Recognition of an acyl carrier protein by an antibody Fv

A surface that mixes carboxylates, exposed backbone and nonpolar side chains asks a binder to cover the nonpolar parts while compensating the polar groups for the water they lose. The helices and loops of this site on a Lactobacillus acyl carrier protein posed that problem.

Target sequence: MKDKLIEILKENLEIDDDTLRTINSKTILFGPLTETGFDSIDAMAYIAGLRREFNIPNDQNITLDNIISIEATTNWLKEKKYAI

Starting Fv: VH: EVQLVESGGGLVQPGGSLRLSCAASGFTFSRYAMHWVRQAPGKGLEWVASISLKYGITYYADSVKGRFTISADTSKNTAYLQMNSLRAEDTAVYYCARSQSFYFLYWGQGTLVTVSS VL: DIQMTQSPSSLSASVGDRVTITCRASQRSPDLVTYAWYQQKPGKAPKLLIYSATNLFSGVPSRFSGSRSGTDFTLTISSLQPEDFATYYCQQFDYSGRWTFGQGTKVEIK

Computed backbone of the complex, before any changes:
């Protein structure tokens, strides 16, 4: 799951290699103090990538808590049964 | 150090046009979204427009859509707000801002636009 | 359109008072909704106090706190200090790429 979510980040966000290398399953992806430097449109791009990859319907809300880290997204995808 | 410096404000008649500039330094300009937020005298903050150079996407508040255009020039590290068909209610201090995630952390000093006969 | 309504629009308070400012979104936002509080002093740009509705930003005194219940969220100053006399704004971001501020709450010396 981690590798799949990393690939979604890589494919959908414009990330430099240095930033991508720093991301592990617990890295806080979004916030005013994060090392990623991600902005609001990065979050929108990530959500769009998640919807495509896991066939998440447009009426399913995806919140900041769901995308705050790879671990959080993994747990949420399993809870909602979009992933095994 | 992140710095944002607005310029181009002034007095303009209703129906006129004005272009604001925001010179940016201290960060990789193309990696971040840039924003314009305005504040009418004695009033609250109003978000106006956003641009992401990274994704080539722009967003506008309904109050300015069709009249204002946000743009940027990466060779000059400068964001712009082209304001057309100006109205008295567009009178405000215009701030340039850079977000970090969902929050406006870095702001310029503001530039005053007065729309008056 | 989502509207953010702050209450009160202004208040007068003394140093040491507990101050509560409430912000209400006109409707529940769909995706990726975040909330923030900003402080603005005259002639200055706003500065971030609270992010994600409840998190204290770096360097902000612990007398500031935020909470949320549904579409209502609250900024509290537990013991008002002289430097806290300012105007406070709530802010929302939503998935449509739209940023919305409340109309502001001016906190004045009684």
């Amino acid at each position: 799951m981690k590798d799949k979510l990393i690939e979604i980040l890589k494919e959908n966000l414009e990330i430099d290699d240095d930033t991508l290398r720093t991301i592990n399953s617990k890295t806080i992806l979004f916030g005013p103090l994060t090392e990623t430097g991600f902005d609001s449109i990065d979050a929108m791009a990530y959500i769009a990538g998640l919807r495509r990859e896991f066939n998440i319907p447009n009426d399913q809300n995806i919140t900041l808590d769901n995308i705050i880290s790879i671990e959080a997204t993994t747990n949420w995808l399993k809870e909602k049964k979009y992933a095994i | 150090e992140v710095q944002l410096v607005e310029s181009g404000g002034g007095l303009v008649q209703p129906g006129g046009s004005l272009r604001l500039s925001c010179a940016a330094s201290g960060f990789t300009f193309s990696r971040y979204a840039m924003h314009w937020v305005r504040q009418a005298p004695g009033k609250g903050l109003e978000w106006v427009a956003s641009i992401s150079l990274k994704y080539g996407i722009t967003y506008y508040a309904d109050s300015v859509k069709g009249r204002f255009t946000i743009s940027a020039d990466t060779s000059k590290n400068t964001a712009y707000l082209q304001m057309n068909s100006l109205r008295a209610e567009d009178t405000a201090v215009y701030y340039c801002a850079r977000s970090q995630s969902f929050y406006f952390l870095y702001w310029g000093q503001g530039t005053l636009v007065t729309v008056s006969s | 359109d989502i509207q953010m309504t702050q209450s009160p629009s202004s208040l007068s308070a003394s140093v040491g008072d507990r101050v509560t400012i409430t912000c209400r979104a006109s409707q529940r936002s769909p995706d990726l909704v975040t909330y923030a509080w900003y402080q603005q002093k005259p002639g200055k740009a706003p500065k971030l106090l609270i992010y994600s509705a409840t998190n204290l930003f770096s360097g902000v005194p612990s007398r500031f706190s935020g909470s949320r219940s549904g579409t209502d969220f609250t900024l509290t100053i537990s013991s008002l200090q002289p430097e806290d006399f300012a105007t406070y704004y709530c802010q929302q971001f939503d998935y449509s790429g739209r940023w919305t501020f409340g109309q502001g709450t001016k906190v004045e010396i009684k």

Binder residues carry the prefix H: (heavy chain) or L: (light chain), and target residues carry none. Numbering is sequential along each chain and follows no antibody scheme. All structures and outcomes came from computation, with nothing measured in the laboratory. Each variant was made from and compared with the current lead, initially the starting Fv.

1. With L:W99→N in CDR-L3, predicted affinity decreased. The indole had rested against S40, whereas asparagine made no lasting contact with the target. The smaller amide probably could not cover this helical residue as the ring had, and tryptophan was retained.

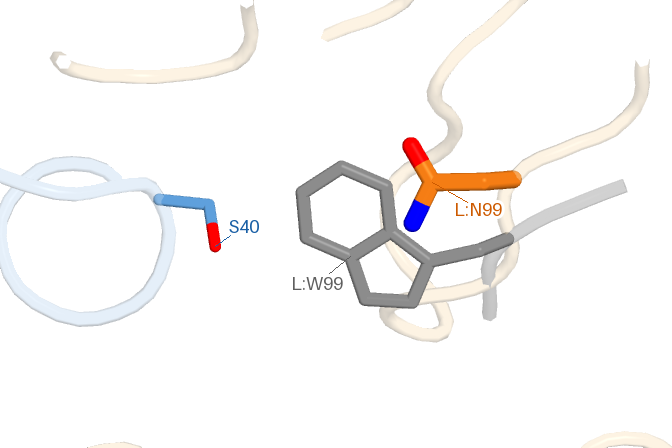
L:W99→N beside S40, with the old side chain gray, the new one orange and target residues blue. Only one of the repeated predictions is pictured each time, with dashes for its possible hydrogen bonds; the text counts only contacts that most of the models share.

2. H:Q100→N in CDR-H3 left predicted affinity about the same. The shorter amide preserved the contact with P32 and the hydrogen bond to the T34 backbone, and also bonded to the P32 backbone. Gains and losses elsewhere may have balanced, and the change was not adopted.

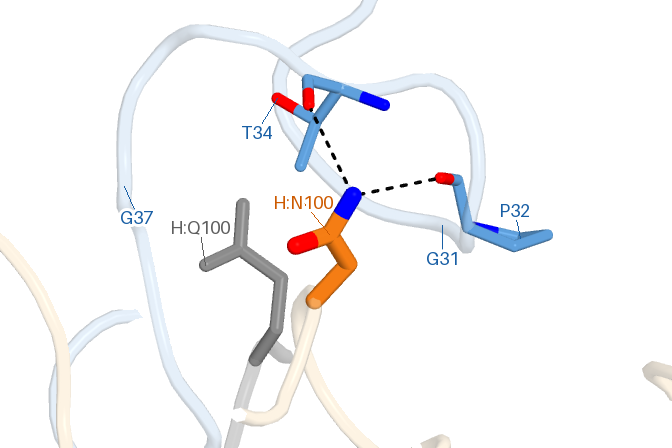
H:Q100→N with G31, P32, T34 and G37.

3. The CDR-H1 variant H:Y32→I performed much like the current lead in silico. Tyrosine had lain against G37, while isoleucine found no steady partner. Some neighboring contacts lapsed, but H:I57 met I41 and H:R31 bonded to the E14 backbone. The lead was unchanged.

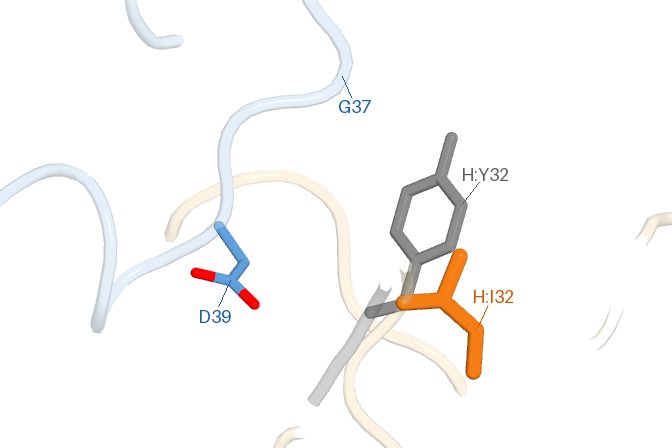
H:Y32→I with G37 and D39.

4. H:Y32→N, at the same position, was neutral in the calculation and was set aside. Asparagine only grazed D39, and the backbone hydrogen bond from H:A33 to D39 disappeared. Since both a polar and a nonpolar replacement were tolerated, the ring's contact with G37 seemed to contribute little.

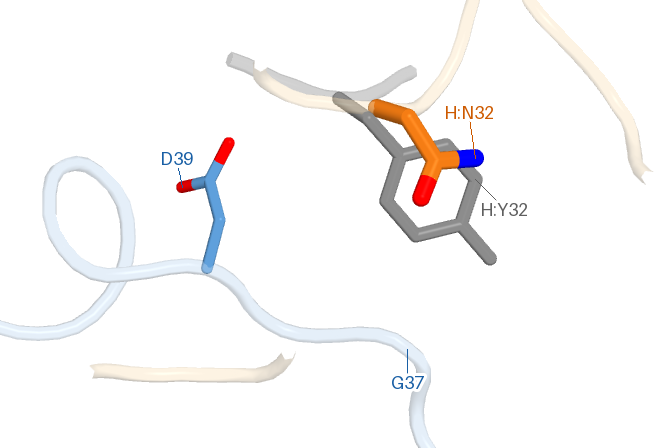
H:Y32→N near G37 and D39.

5. After L:S58→Y in CDR-L2, predicted affinity was essentially unchanged. Serine had only brushed L33, and the much larger tyrosine did no more, suggesting that the added ring buried little target surface. Serine stayed.

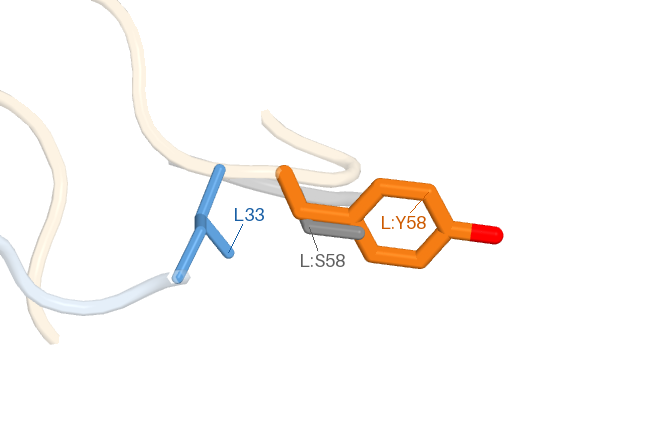
L:S58→Y beside L33.

6. L:S58→K was predicted to bind about as tightly as the current lead. Lysine settled against L33 more fully than serine had, but was not carried forward. The position appeared to lie at the rim of the interface, where quite different side chains were equivalent.

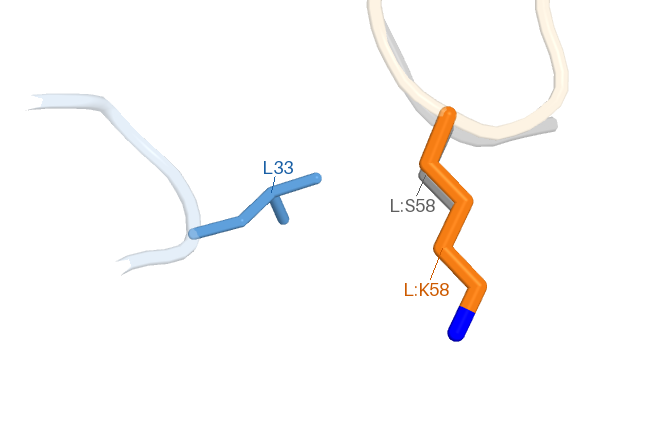
L:S58→K beside L33.

7. H:S99→N in CDR-H3 was disfavored by the calculation. Serine had made glancing contact with D39, and asparagine formed a hydrogen bond to S40. However, H:Y55 lost both its packing against E14 and its bond to that residue's backbone. The larger side chain may have gained a local bond at the expense of the fit of CDR-H2, and it was discarded.

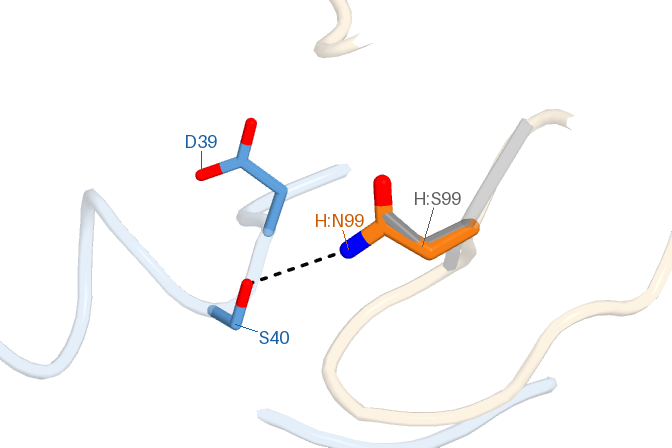
H:S99→N with D39 and S40.

8. With L:P30→K in CDR-L1, predicted affinity increased, and the variant became the current lead. The proline backbone had hydrogen-bonded to N61, whereas lysine held no persistent contact. Elsewhere, L:Y95 gained a bond to the M44 backbone and H:Y55 left L13. These contacts did not readily explain the result, since the same L:Y95 bond had appeared without benefit in variant 5. A less constrained loop, or added positive charge near an acidic protein, may have helped.

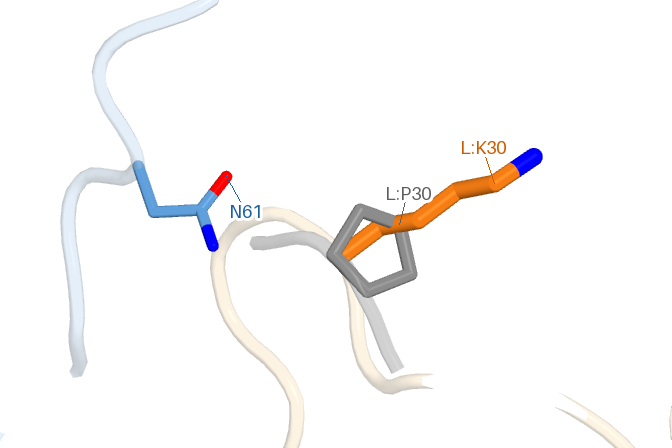
L:P30→K near N61.

9. H:Y103→F in CDR-H3 underperformed the new lead in silico and was dropped. Tyrosine had contacted P32, and phenylalanine reached G31 and L64 as well. Yet H:S101 lost its backbone pairing with F38, H:F102 left F30, and H:Q100 lost its bond to T34. Removing the hydroxyl perhaps let the ring shift in a way that unsettled the rest of the loop.

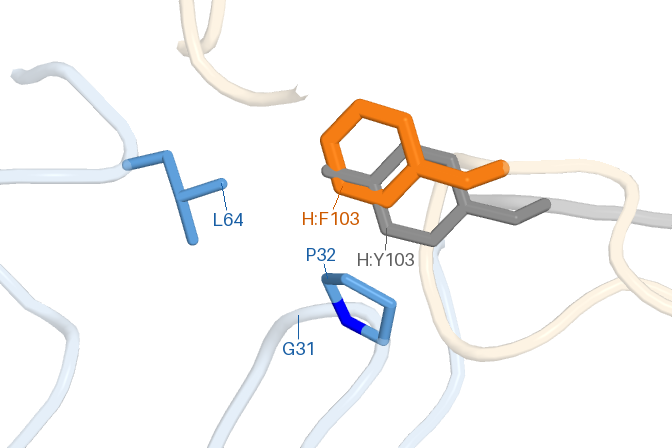
H:Y103→F with G31, P32 and L64.

10. For H:S101→L in CDR-H3, predicted affinity was far lower. Serine had nestled against F30 and G31, bonding to the backbone of G31 and F38 while its own backbone paired with F38 and S40. The leucine variant could not be placed reliably on the target. A bulky side chain without a hydroxyl presumably did not suit this close, polar niche, and serine was kept.

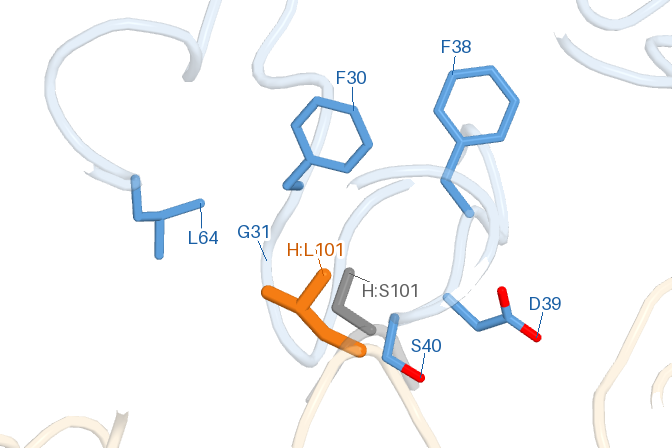
H:S101→L among F30, G31, F38, D39, S40 and L64.

11. The CDR-L1 variant L:D31→Y was predicted to bind much more weakly. Aspartate had formed a salt bridge with R51 and a hydrogen bond to the I62 backbone, and tyrosine replaced neither. L:L32 also parted from A43 and M44, and H:F102 from F30. The carboxylate, which was retained, probably helped hold the adjacent nonpolar contacts in register.

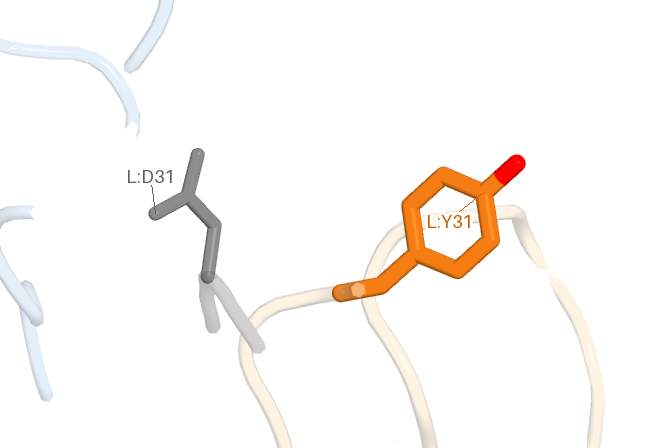
L:D31→Y, with the old binder laid onto the new pose and no target residue near enough to be drawn.

12. H:A33→I in CDR-H1 was favored by the calculation and joined L:P30→K in the current lead. Alanine had scarcely reached D39, whereas isoleucine lay against both D39 and I41. H:K54 also gained a salt bridge to D39. Filling the space beside I41 with a branched hydrocarbon apparently helped outweigh losses elsewhere, including hydrogen bonds to the E14 and T34 backbones.

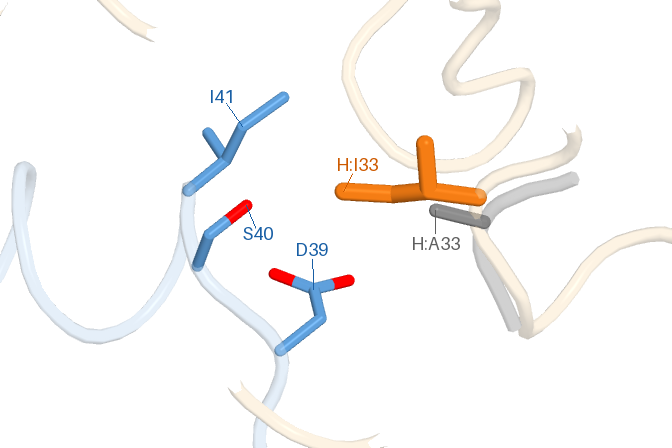
H:A33→I with D39, S40 and I41.

13. With H:S101→Y, predicted affinity decreased sharply, and the lead stood. Serine had still been bonded to the G31 backbone and, through its main chain, to S40. No dependable binding arrangement emerged for tyrosine. Together with the leucine result, this suggested a strict size limit that a hydroxyl on a large ring could not overcome.

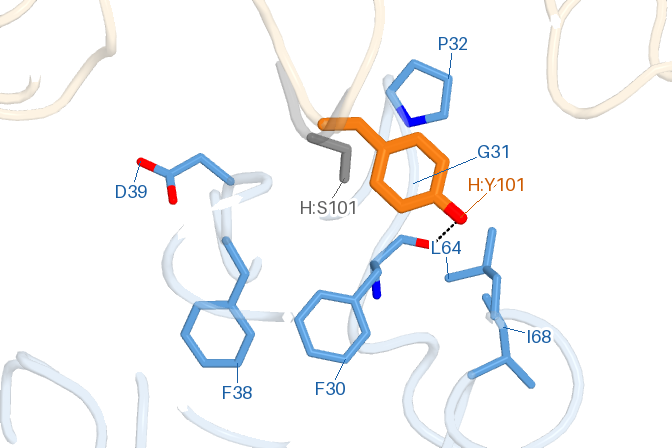
H:S101→Y among F30, G31, P32, F38, D39, L64 and I68.

14. L:F93→S in CDR-L3 was strongly disfavored by the calculation. The phenyl ring had covered S40, while serine made no stable contact. Backbone pairing between L:L32 and I62 was also lost, as were the L:Y95 bond to M44 and the H:F102 contact with F30. The ring seemed to support loops from both chains, and it was kept.

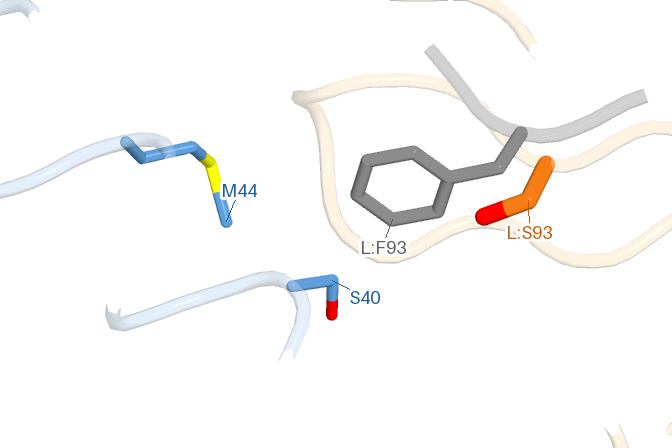
L:F93→S with S40 and M44.

15. L:T34→V in CDR-L1 outperformed the current lead in silico and was adopted. Both side chains touched L64, but valine offered a methyl in place of a hydroxyl, probably a better match for leucine at nearly the same size. H:Y103 also gained contact with G31 and L:L48 with P32, while L:K30 bonded to the N58 backbone.

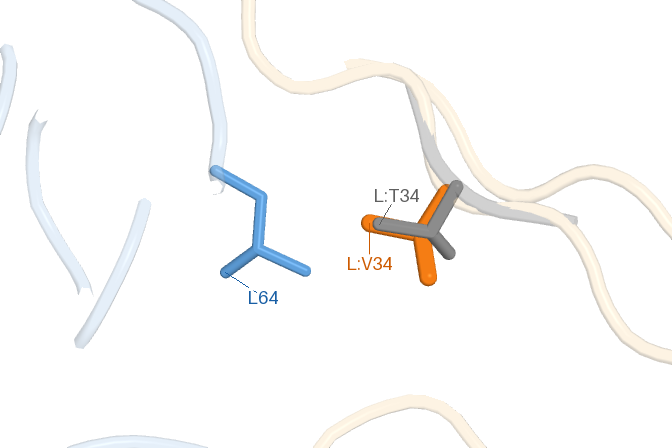
L:T34→V beside L64.

The best design combined L:P30→K, H:A33→I and L:T34→V. Its predicted affinity was far higher than that of the starting Fv, and its interface was modelled with confidence.

Final Fv: VH: EVQLVESGGGLVQPGGSLRLSCAASGFTFSRYIMHWVRQAPGKGLEWVASISLKYGITYYADSVKGRFTISADTSKNTAYLQMNSLRAEDTAVYYCARSQSFYFLYWGQGTLVTVSS VL: DIQMTQSPSSLSASVGDRVTITCRASQRSKDLVVYAWYQQKPGKAPKLLIYSATNLFSGVPSRFSGSRSGTDFTLTISSLQPEDFATYYCQQFDYSGRWTFGQGTKVEIK

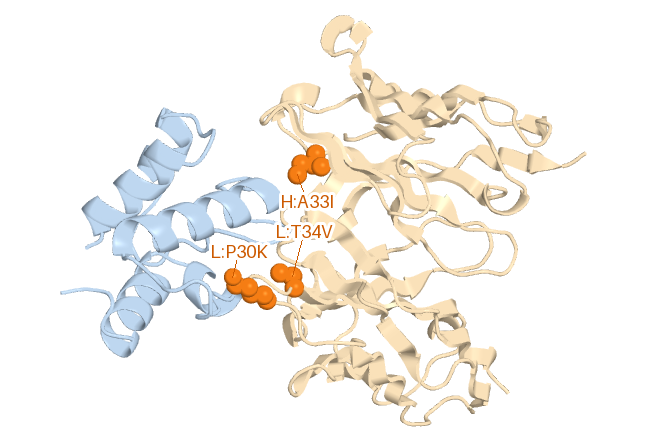
The final complex, with the target pale blue, the binder pale orange and side chains that differ from the start as orange spheres.

For this target, the predictions favored a small hydrogen-bonding serine at H:101 against the G31 loop, aromatic rings at L:93 and L:99 over S40, and a carboxylate at L:31 facing R51. They preferred branched nonpolar side chains at H:33 beside I41 and at L:34 beside L64, as well as lysine over proline at L:30, for less certain reasons. H:K54, H:Y55, H:F102 and L:L32 also made extensive modelled contacts, although they were never varied. The changes tried at H:32, H:100 and L:58 mattered little. The calculations argued against enlarging H:S101 or H:S99, removing the hydroxyl of H:Y103, giving up the L:D31 salt bridge, or exchanging the rings at L:93 and L:99 for small polar groups.